Biochemist: The target is an HTH cro/C1-type domain-containing protein: MDNHFVNTTEEEILNFYQNISKIVRNVRQKKGISQLDLALEIGIKSVAFYSNCESCRYGKHFNLEHLYKISKALDIDICSFFKYT

The starting antibody Fv, numbered sequentially along each chain, is: VH: QVQLVESGGGVVRPGRSLRLSCAASGFTFSDYDYNWVRQAPGKGLEWVAYINVDGRLKYYRDSVKGRFTISRDDSKNTLYLQMNSLRTEDTAVYYCARAKVLKDVKGNLFDIMDVWGLGTTVTVSS VL: DIVMTQSPLSLSVTPGEPASISCRSSQSLLSDDGLNELDWYLQKPGHSPQLLIYLASKRASGVPDRFSGSGSGTEYTLKISRVEAEDVGVYYCMQNLRYPLTFGQGTKLEIK

A model of the two together, with the target as the first chain:
């Protein structure tokens, strides 16, 4: 469907979130931090929910509050999550 | 021809400082991540530090954390390693290495150290 | 830290014969993305290291096809199908899964 403001597709939006989540996964893994430990650190009670956000499965994705908390937990600049997009 | 050339090595006493430089040519310096890797005389390779493409991510091995600072100046196509409070165990040949970030067919990130410098020798002795 | 252990530490090979070098890690090198983050380097005498193999099995640009890598998890192998004089040097495996990045102790390859 064409939009006379901004023309973006669902696939393009999904790809945007997927790229962010792949950067989160890469940094988390390089630091040797498990999904469970990072989920606990940022206050996500379900590791399954965290895992779905990190893989963009079932319509889940990280929101801005998640990314802010993750940046603090991983001790990195939040802007790094948007590199390589 | 793609090349990295280190400089700034020398002989210094413990507790002193040196700054190593790594000059790039033949490629766009600003497109890459970089590592420093060292090799003590007669020994194997030891990773020292990493800096990403925009300089916001830096990692260090524990034995140099707080003493060494990796940095980059993209306007000069040069990578740096500031080494403070040098110790005899820091004696080594220091290599800079270009890291190329790649994606597999699924978009998963990895990197490779595909271009290495010639090395510069640092000797820390009384 | 992930400890990388190579064997043998020294290898003497007749030209034209095969060679095999093992690398074992103290932890699995399989990433959450299913990538085996194990790279192989060659340091020829008097030279800086050069990348041979990445992601356990992929040859770097310009590396002859007589070099092959295999393995997964904690055990990896570099094979040279027919050793040539130019293959002399020290071979290192390196894990690239997490910091600090760590190398094996090296395997010196010599010609008989």
């Amino acid at each position: 469907m064409d939009n006379h403001f901004v023309n973006t597709t669902e696939e393009e939006i999904l790809n945007f979130y997927q790229n962010i989540s792949k950067i989160v996964r890469n940094v988390r893994q390089k630091k040797g931090i498990s999904q469970l430990d990072l989920a606990l650190e940022i206050g996500i009670k379900s590791v399954a929910f965290y895992s779905n956000c990190e893989s963009c499965r079932y319509g889940k994705h990280f929101n801005l509050e998640h990314l802010y908390k993750i940046s603090k937990a991983l001790d990195i600049d939040i802007c790094s999550f948007f590199k390589y997009t | 021809q793609v090349q990295l050339v280190e400089s700034g090595g020398g002989v210094v006493r413990p507790g002193r400082s040196l700054r190593l430089s790594c000059a790039a040519s033949g490629f766009t310096f600003s497109d890459y991540d970089y590592n420093w890797v060292r090799q003590a005389p007669g020994k194997g390779l030891e990773w020292v530090a990493y800096i990403n493409v925009d300089g916001r991510l830096k990692y260090y091995r524990d034995s140099v954390k707080g003493r060494f600072t990796i940095s980059r100046d993209d306007s000069k196509n040069t990578l740096y390693l500031q080494m403070n409070s040098l110790r005899t165990e820091d004696t080594a040949v220091y290599y800079c290495a270009r890291a190329k970030v790649l994606k597999d067919v699924k978009g998963n990130l990895f990197d490779i150290m595909d271009v290495w410098g010639l090395g510069t020798t640092v000797t820390v002795s009384s | 830290d992930i400890v990388m252990t190579q064997s043998p530490l020294s290898l003497s090979v007749t030209p034209g014969e095969p060679a095999s070098i093992s690398c074992r890690s103290s932890q699995s090198l399989l990433s959450d993305d299913g990538l085996n983050e194990l790279d192989w380097y060659l340091q020829k005498p008097g030279h800086s290291p050069q990348l041979l193999i990445y992601l356990a099995s992929k040859r770097a640009s310009g590396v002859p096809d007589r070099f092959s890598g295999s393995g997964s998890g904690t055990e990896y192998t570099l094979k040279i199908s027919r050793v040539e004089a130019e293959d002399v040097g020290v071979y290192y495996c390196m894990q690239n899964l997490r910091y600090p990045l760590t190398f094996g102790q090296g395997t010196k390859l010599e010609i008989k």

Structural biologist: Every structure and binding outcome here is a computational prediction, not a measurement.

Biochemist: With HC and LC marking the antibody's heavy and light chains, and target residues left unprefixed, the first trial is HC G107Q + LC D32Q. Where does it land relative to the start, our baseline?

Structural biologist: Below it, by prediction. HC G107 only grazes K22, but LC D32 forms a salt bridge with R28, rests against R25 and Q29, and hydrogen-bonds to Q29 through its backbone. Glutamine removes a negative charge beside these arginines, a plausible cost, though the variant has no reliable pose to inspect.

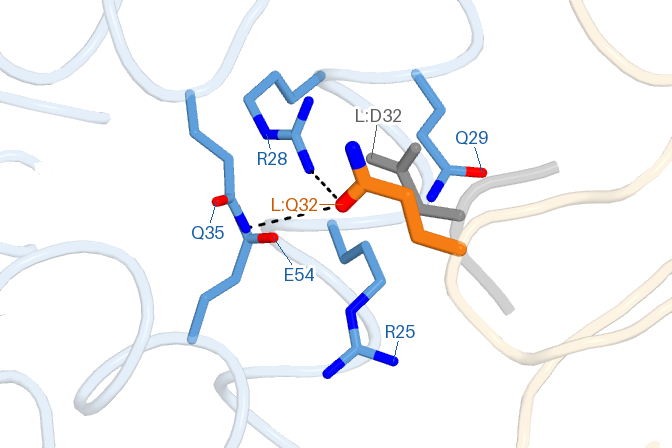
LC D32Q near R25, R28, Q29, Q35 and E54, with the old side chain gray, the new one orange and target residues blue. In every panel, a dashed line is a polar contact in that particular model; the text counts only contacts that most of the models share.

Biochemist: Rank HC Y59Q + HC K103Y + LC D33Y against the baseline: which binds more strongly?

Structural biologist: The baseline is predicted to. There, HC Y59 lies against K31, HC K103 skims N19 and Y84, and LC D33 pairs with R25. Tyrosine cannot replace that salt bridge, but with the variant's placement uncertain, no single swap can be blamed.

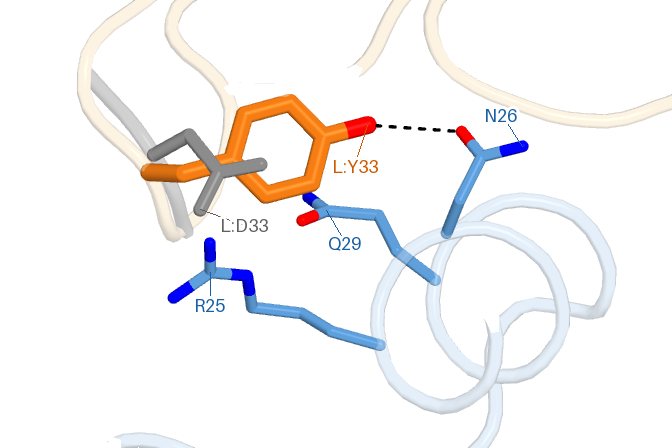
LC D33Y beside target R25, N26 and Q29.

Biochemist: Does HC K103A + HC G107D + LC L97I weaken the interaction?

Structural biologist: Yes, the modelled interaction weakens. Both HC positions make only glancing contact in the baseline, while LC L97 leans on Q29. Isoleucine branches closer to the backbone and might fit differently, but the new pose is unresolved, and the old contacts explain little.

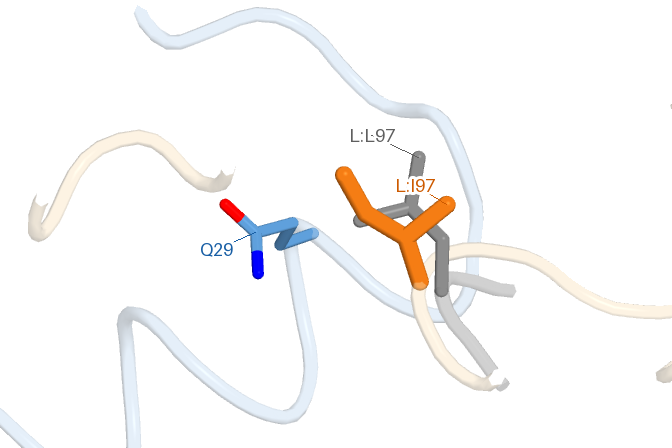
LC L97I next to target Q29.

Biochemist: How would you rate HC L57D + HC L109F?

Structural biologist: Highly beneficial, the predictions say, and it becomes the baseline. HC D57 keeps the leucine's contact with I76 and adds a salt bridge to K31. HC F109 retains I23, and its larger ring also reaches K22 and Y84. Charge pairing, broader packing or both seem to outweigh two side effects: HC D54 now sits near the like-charged D77, and LC R98 leaves G32.

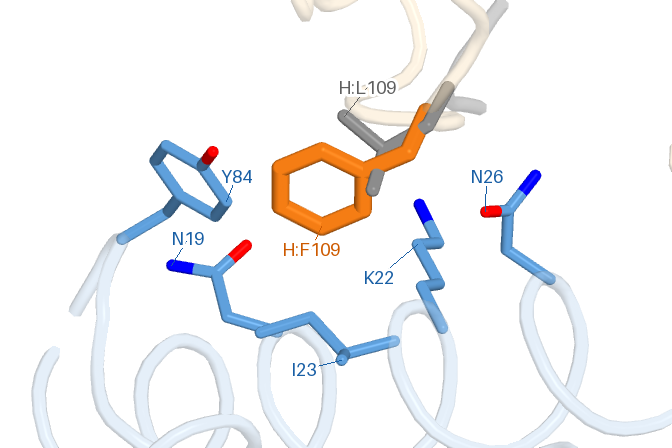
HC L109F among target N19, K22, I23, N26 and Y84.

Biochemist: Would LC D32N + LC Y99A tighten or loosen the grip?

Structural biologist: Loosen it greatly, by prediction, leaving no dependable pose. Asparagine has roughly the shape of LC D32 but no charge to offer R28. LC Y99 holds K30 through packing and a backbone-to-backbone hydrogen bond; alanine could keep that bond but lacks the ring. Either loss could matter.

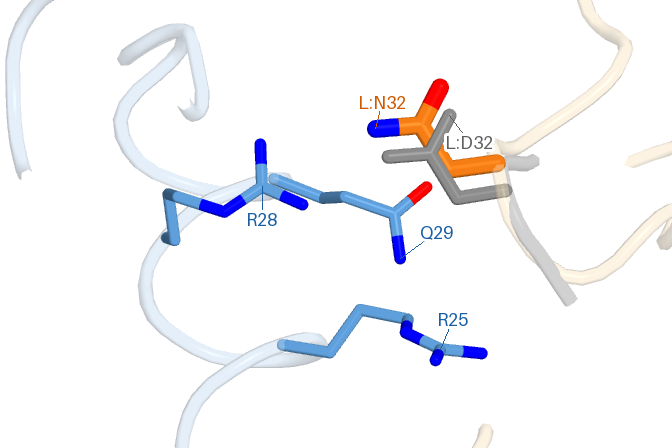
LC D32N with target R25, R28 and Q29.

Biochemist: Does HC D54N + HC V101F + HC G107R bring stronger binding?

Structural biologist: No, predicted binding about matches the baseline, which stays. HC N54 sheds the like charge near D77 and hydrogen-bonds to S80, as does HC N52. HC F101 keeps Y84 and adds N26, while HC R107 hydrogen-bonds to N15 and Q18. However, the backbone of HC K106 loses its bond to K22. Extra contacts need not add up to a gain.

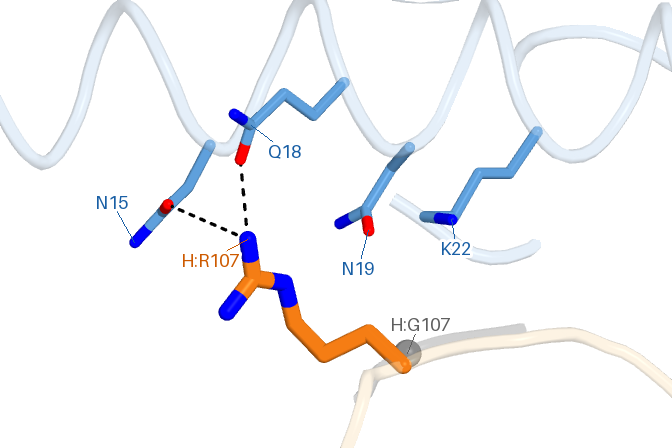
HC G107R alongside target N15, Q18, N19 and K22.

Biochemist: Where does HC D57Y + HC F110G + LC Y99H land relative to the baseline?

Structural biologist: Far below it in the predictions, with no trustworthy placement. The swaps remove the acid paired with K31 and change the ring against K30. HC F110 has no consistent target contact, though glycine there might make the loop floppier. These effects cannot be separated.

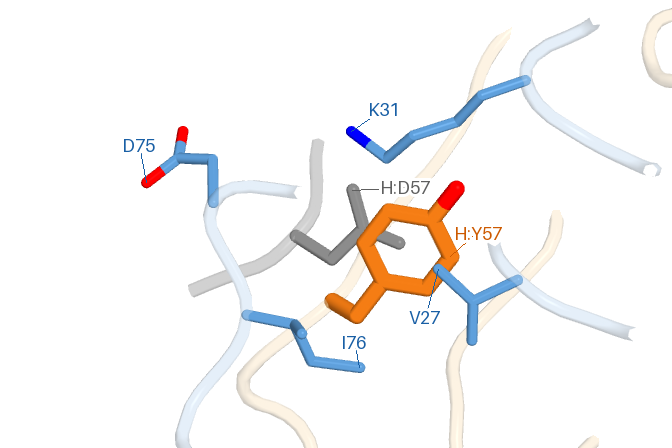
HC D57Y near target V27, K31, D75 and I76.

Biochemist: Which binds more strongly, LC D32I + LC D33G + LC R98P or the baseline?

Structural biologist: The baseline, by a wide computed margin. The acids pairing with R28 and R25 both disappear, and proline may distort the loop where LC R98 meets K30. That is inference, since the variant settles into no clear pose.

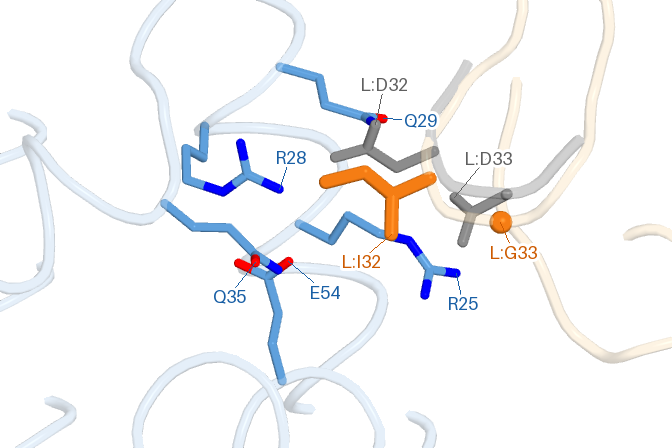
LC D32I + LC D33G with target R25, R28, Q29, Q35 and E54.

Biochemist: Does HC N52R + HC K103R + HC F109L weaken the interaction?

Structural biologist: No, the modelled interaction tightens, making this the baseline. HC N52 hardly reaches S80, whereas the longer arginine lies against I76 and hydrogen-bonds to Y84. HC R103 keeps the lysine's bond to N19 and adds one to Y84's backbone. HC L109 holds I23 and trades K22 and Y84 for N26, so the ring there is evidently dispensable. HC D33 and HC V53 also engage Y84, and HC D54 bonds to D77's backbone. Surrounding Y84 more fully may explain the gain.

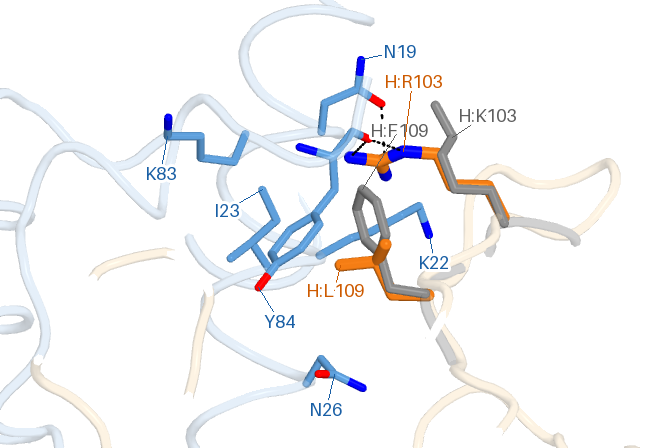
HC F109L + HC K103R among target N19, K22, I23, N26, K83 and Y84.

Biochemist: How do you rate HC L109N + LC D32N + LC N96I?

Structural biologist: Very harmful, according to the predictions. A polar side chain replaces the leucine against I23 and N26, R28 loses its acidic partner, and isoleucine cannot make the side-chain hydrogen bond from LC N96 to K30. Each could hurt, but there is no credible pose to show how.

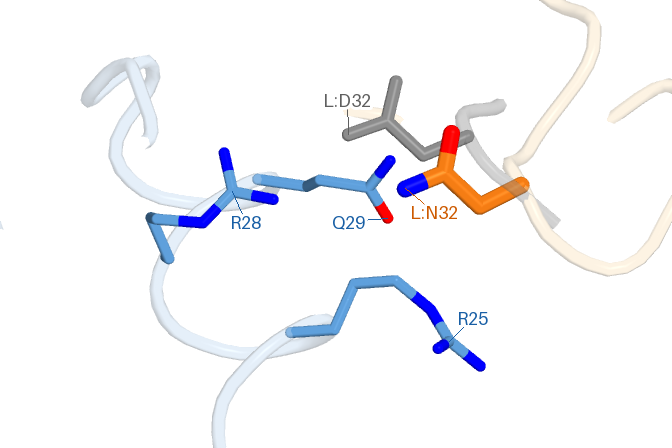
LC D32N beside target R25, R28 and Q29.

Biochemist: Would LC D32L + LC N96M tighten or loosen the grip?

Structural biologist: The expected grip is much looser. LC L32 still touches R25 and Q29, and both swapped residues keep their backbone hydrogen bonds. Gone are the salt bridge to R28 and the side-chain bond to K30. That suggests packing cannot substitute for these polar interactions, even with the like charge near E54 removed.

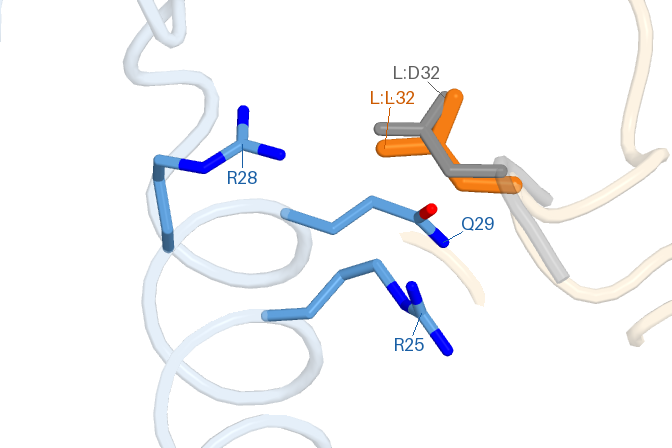
LC D32L near target R25, R28 and Q29.

Biochemist: Does HC D57R + HC R103L + LC L101E give stronger binding than the baseline?

Structural biologist: No, predicted binding falls sharply, and the pose becomes uncertain. HC R57 would face K31 with a like charge, and HC L103 cannot reproduce the arginine's hydrogen bonds to N19 and Y84. LC L101 only brushes K30, so the glutamate's role is unclear.

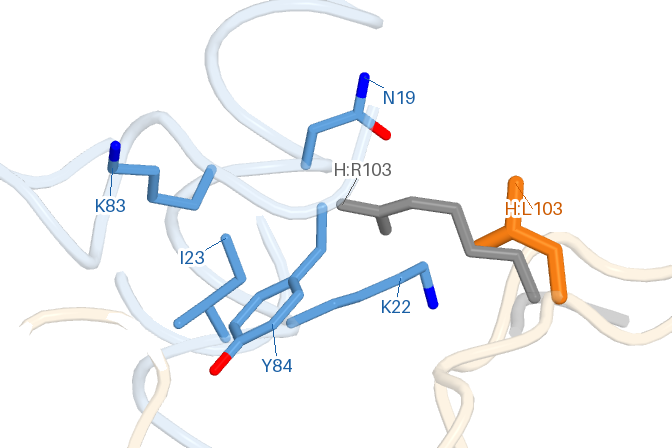
HC R103L, with the variant laid onto the earlier design's pose, near target N19, K22, I23, K83 and Y84.

Biochemist: Where does HC Y34F + HC R56G + HC V101I land?

Structural biologist: Above the baseline in predicted binding, so it takes over. HC G56 gives up the arginine's salt bridge with D77 for a backbone-to-backbone hydrogen bond, perhaps because glycine allows a closer approach. HC I101 stays against Y84, and neither HC Y34 nor HC F34 steadily contacts the target. HC R52 engages S80 and Y84 more extensively, while HC D54 releases D77 and HC R103 loses its bond to N19. The credit belongs to the combination.

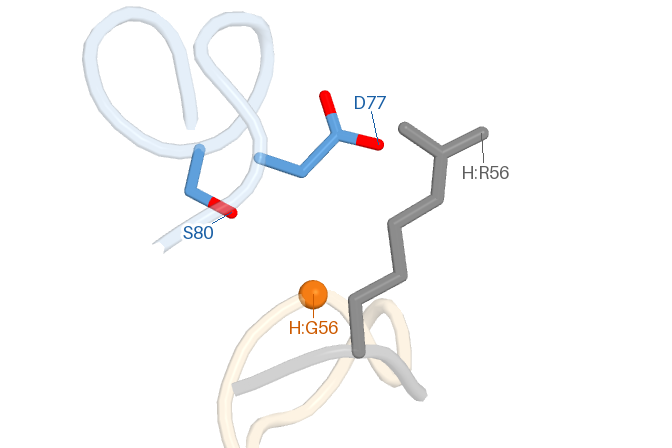
HC R56G, with the old binder laid onto the new pose, beside target D77 and S80.

Biochemist: Rank HC R52G + HC Y59F against the baseline.

Structural biologist: The baseline is predicted to bind more strongly. Glycine forfeits the arginine's hold on I76, S80 and Y84. Other contacts go too: HC D54 with S80, HC N108 with K22, and HC L109 with Y84. HC F59 still rests on K31, so the missing arginine is the likelier cause, though it is not isolated.

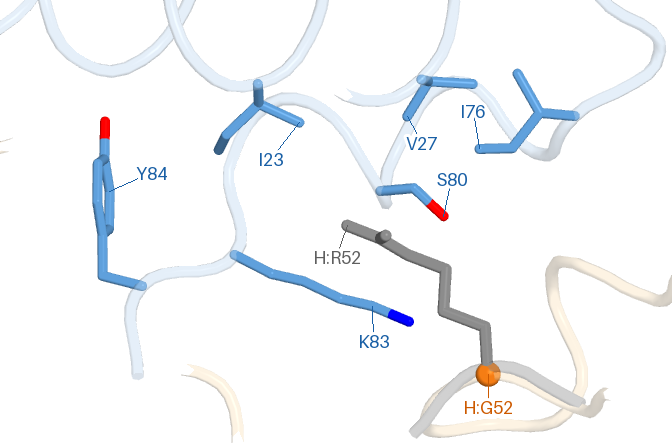
HC R52G amid target I23, V27, I76, S80, K83 and Y84.

Biochemist: Does LC S31Q + LC R98N weaken the interaction?

Structural biologist: Yes, the computed interaction is weaker. LC Q31 grazes Q29 as serine does, and LC N98 still meets K30. LC D32 slips away from R25, but the contacts otherwise offer little explanation.

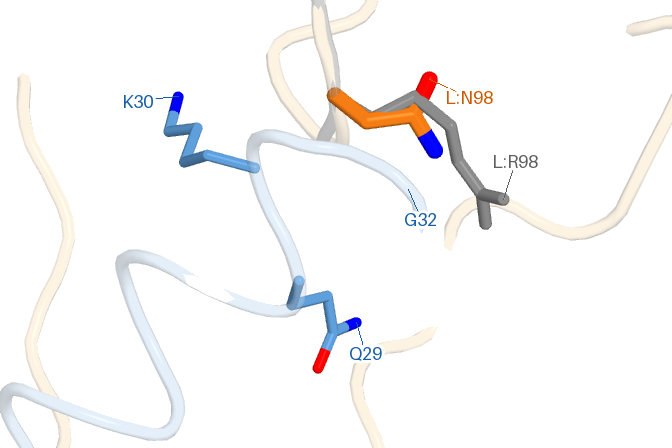
LC R98N next to target Q29, K30 and G32.

Biochemist: Which design is best overall?

Structural biologist: The one carrying HC Y34F + HC N52R + HC R56G + HC L57D + HC V101I + HC K103R, with LC unchanged. Its interface is confidently modelled, and its predicted binding is far better than the start's. Its sequence is: VH: QVQLVESGGGVVRPGRSLRLSCAASGFTFSDYDFNWVRQAPGKGLEWVAYIRVDGGDKYYRDSVKGRFTISRDDSKNTLYLQMNSLRTEDTAVYYCARAKILRDVKGNLFDIMDVWGLGTTVTVSS VL: DIVMTQSPLSLSVTPGEPASISCRSSQSLLSDDGLNELDWYLQKPGHSPQLLIYLASKRASGVPDRFSGSGSGTEYTLKISRVEAEDVGVYYCMQNLRYPLTFGQGTKLEIK

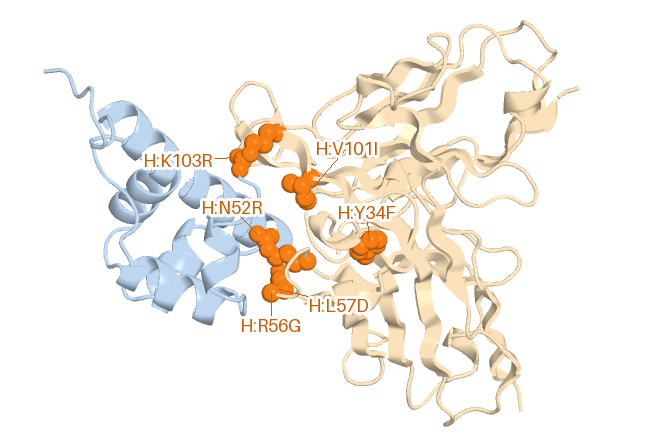
The whole final complex, with the target pale blue, the binder pale orange and side chains that differ from the start as orange spheres.

Biochemist: So what does this target want from a binder?

Structural biologist: The predictions favor acids facing its basic helix: LC D33 at R25, LC D32 at R28, HC D111 at K30 and HC D57 at K31. Around K30 they also favor a hydrogen-bonding side chain, LC N96, and an aromatic one, LC Y99.

Toward the target's C-terminus, they favor long hydrogen-bond donors, HC R52 and HC R103, with hydrophobic HC V53, HC I101 and HC L109 around Y84, and little bulk where HC G56 meets D77.

Because swaps always come in groups, individual preferences remain inferences. Still, the predictions argue against neutralizing the LC acids, putting a positive charge opposite K31, removing side-chain hydrogen bonds to K30, or cutting away the arginine that spans I76, S80 and Y84.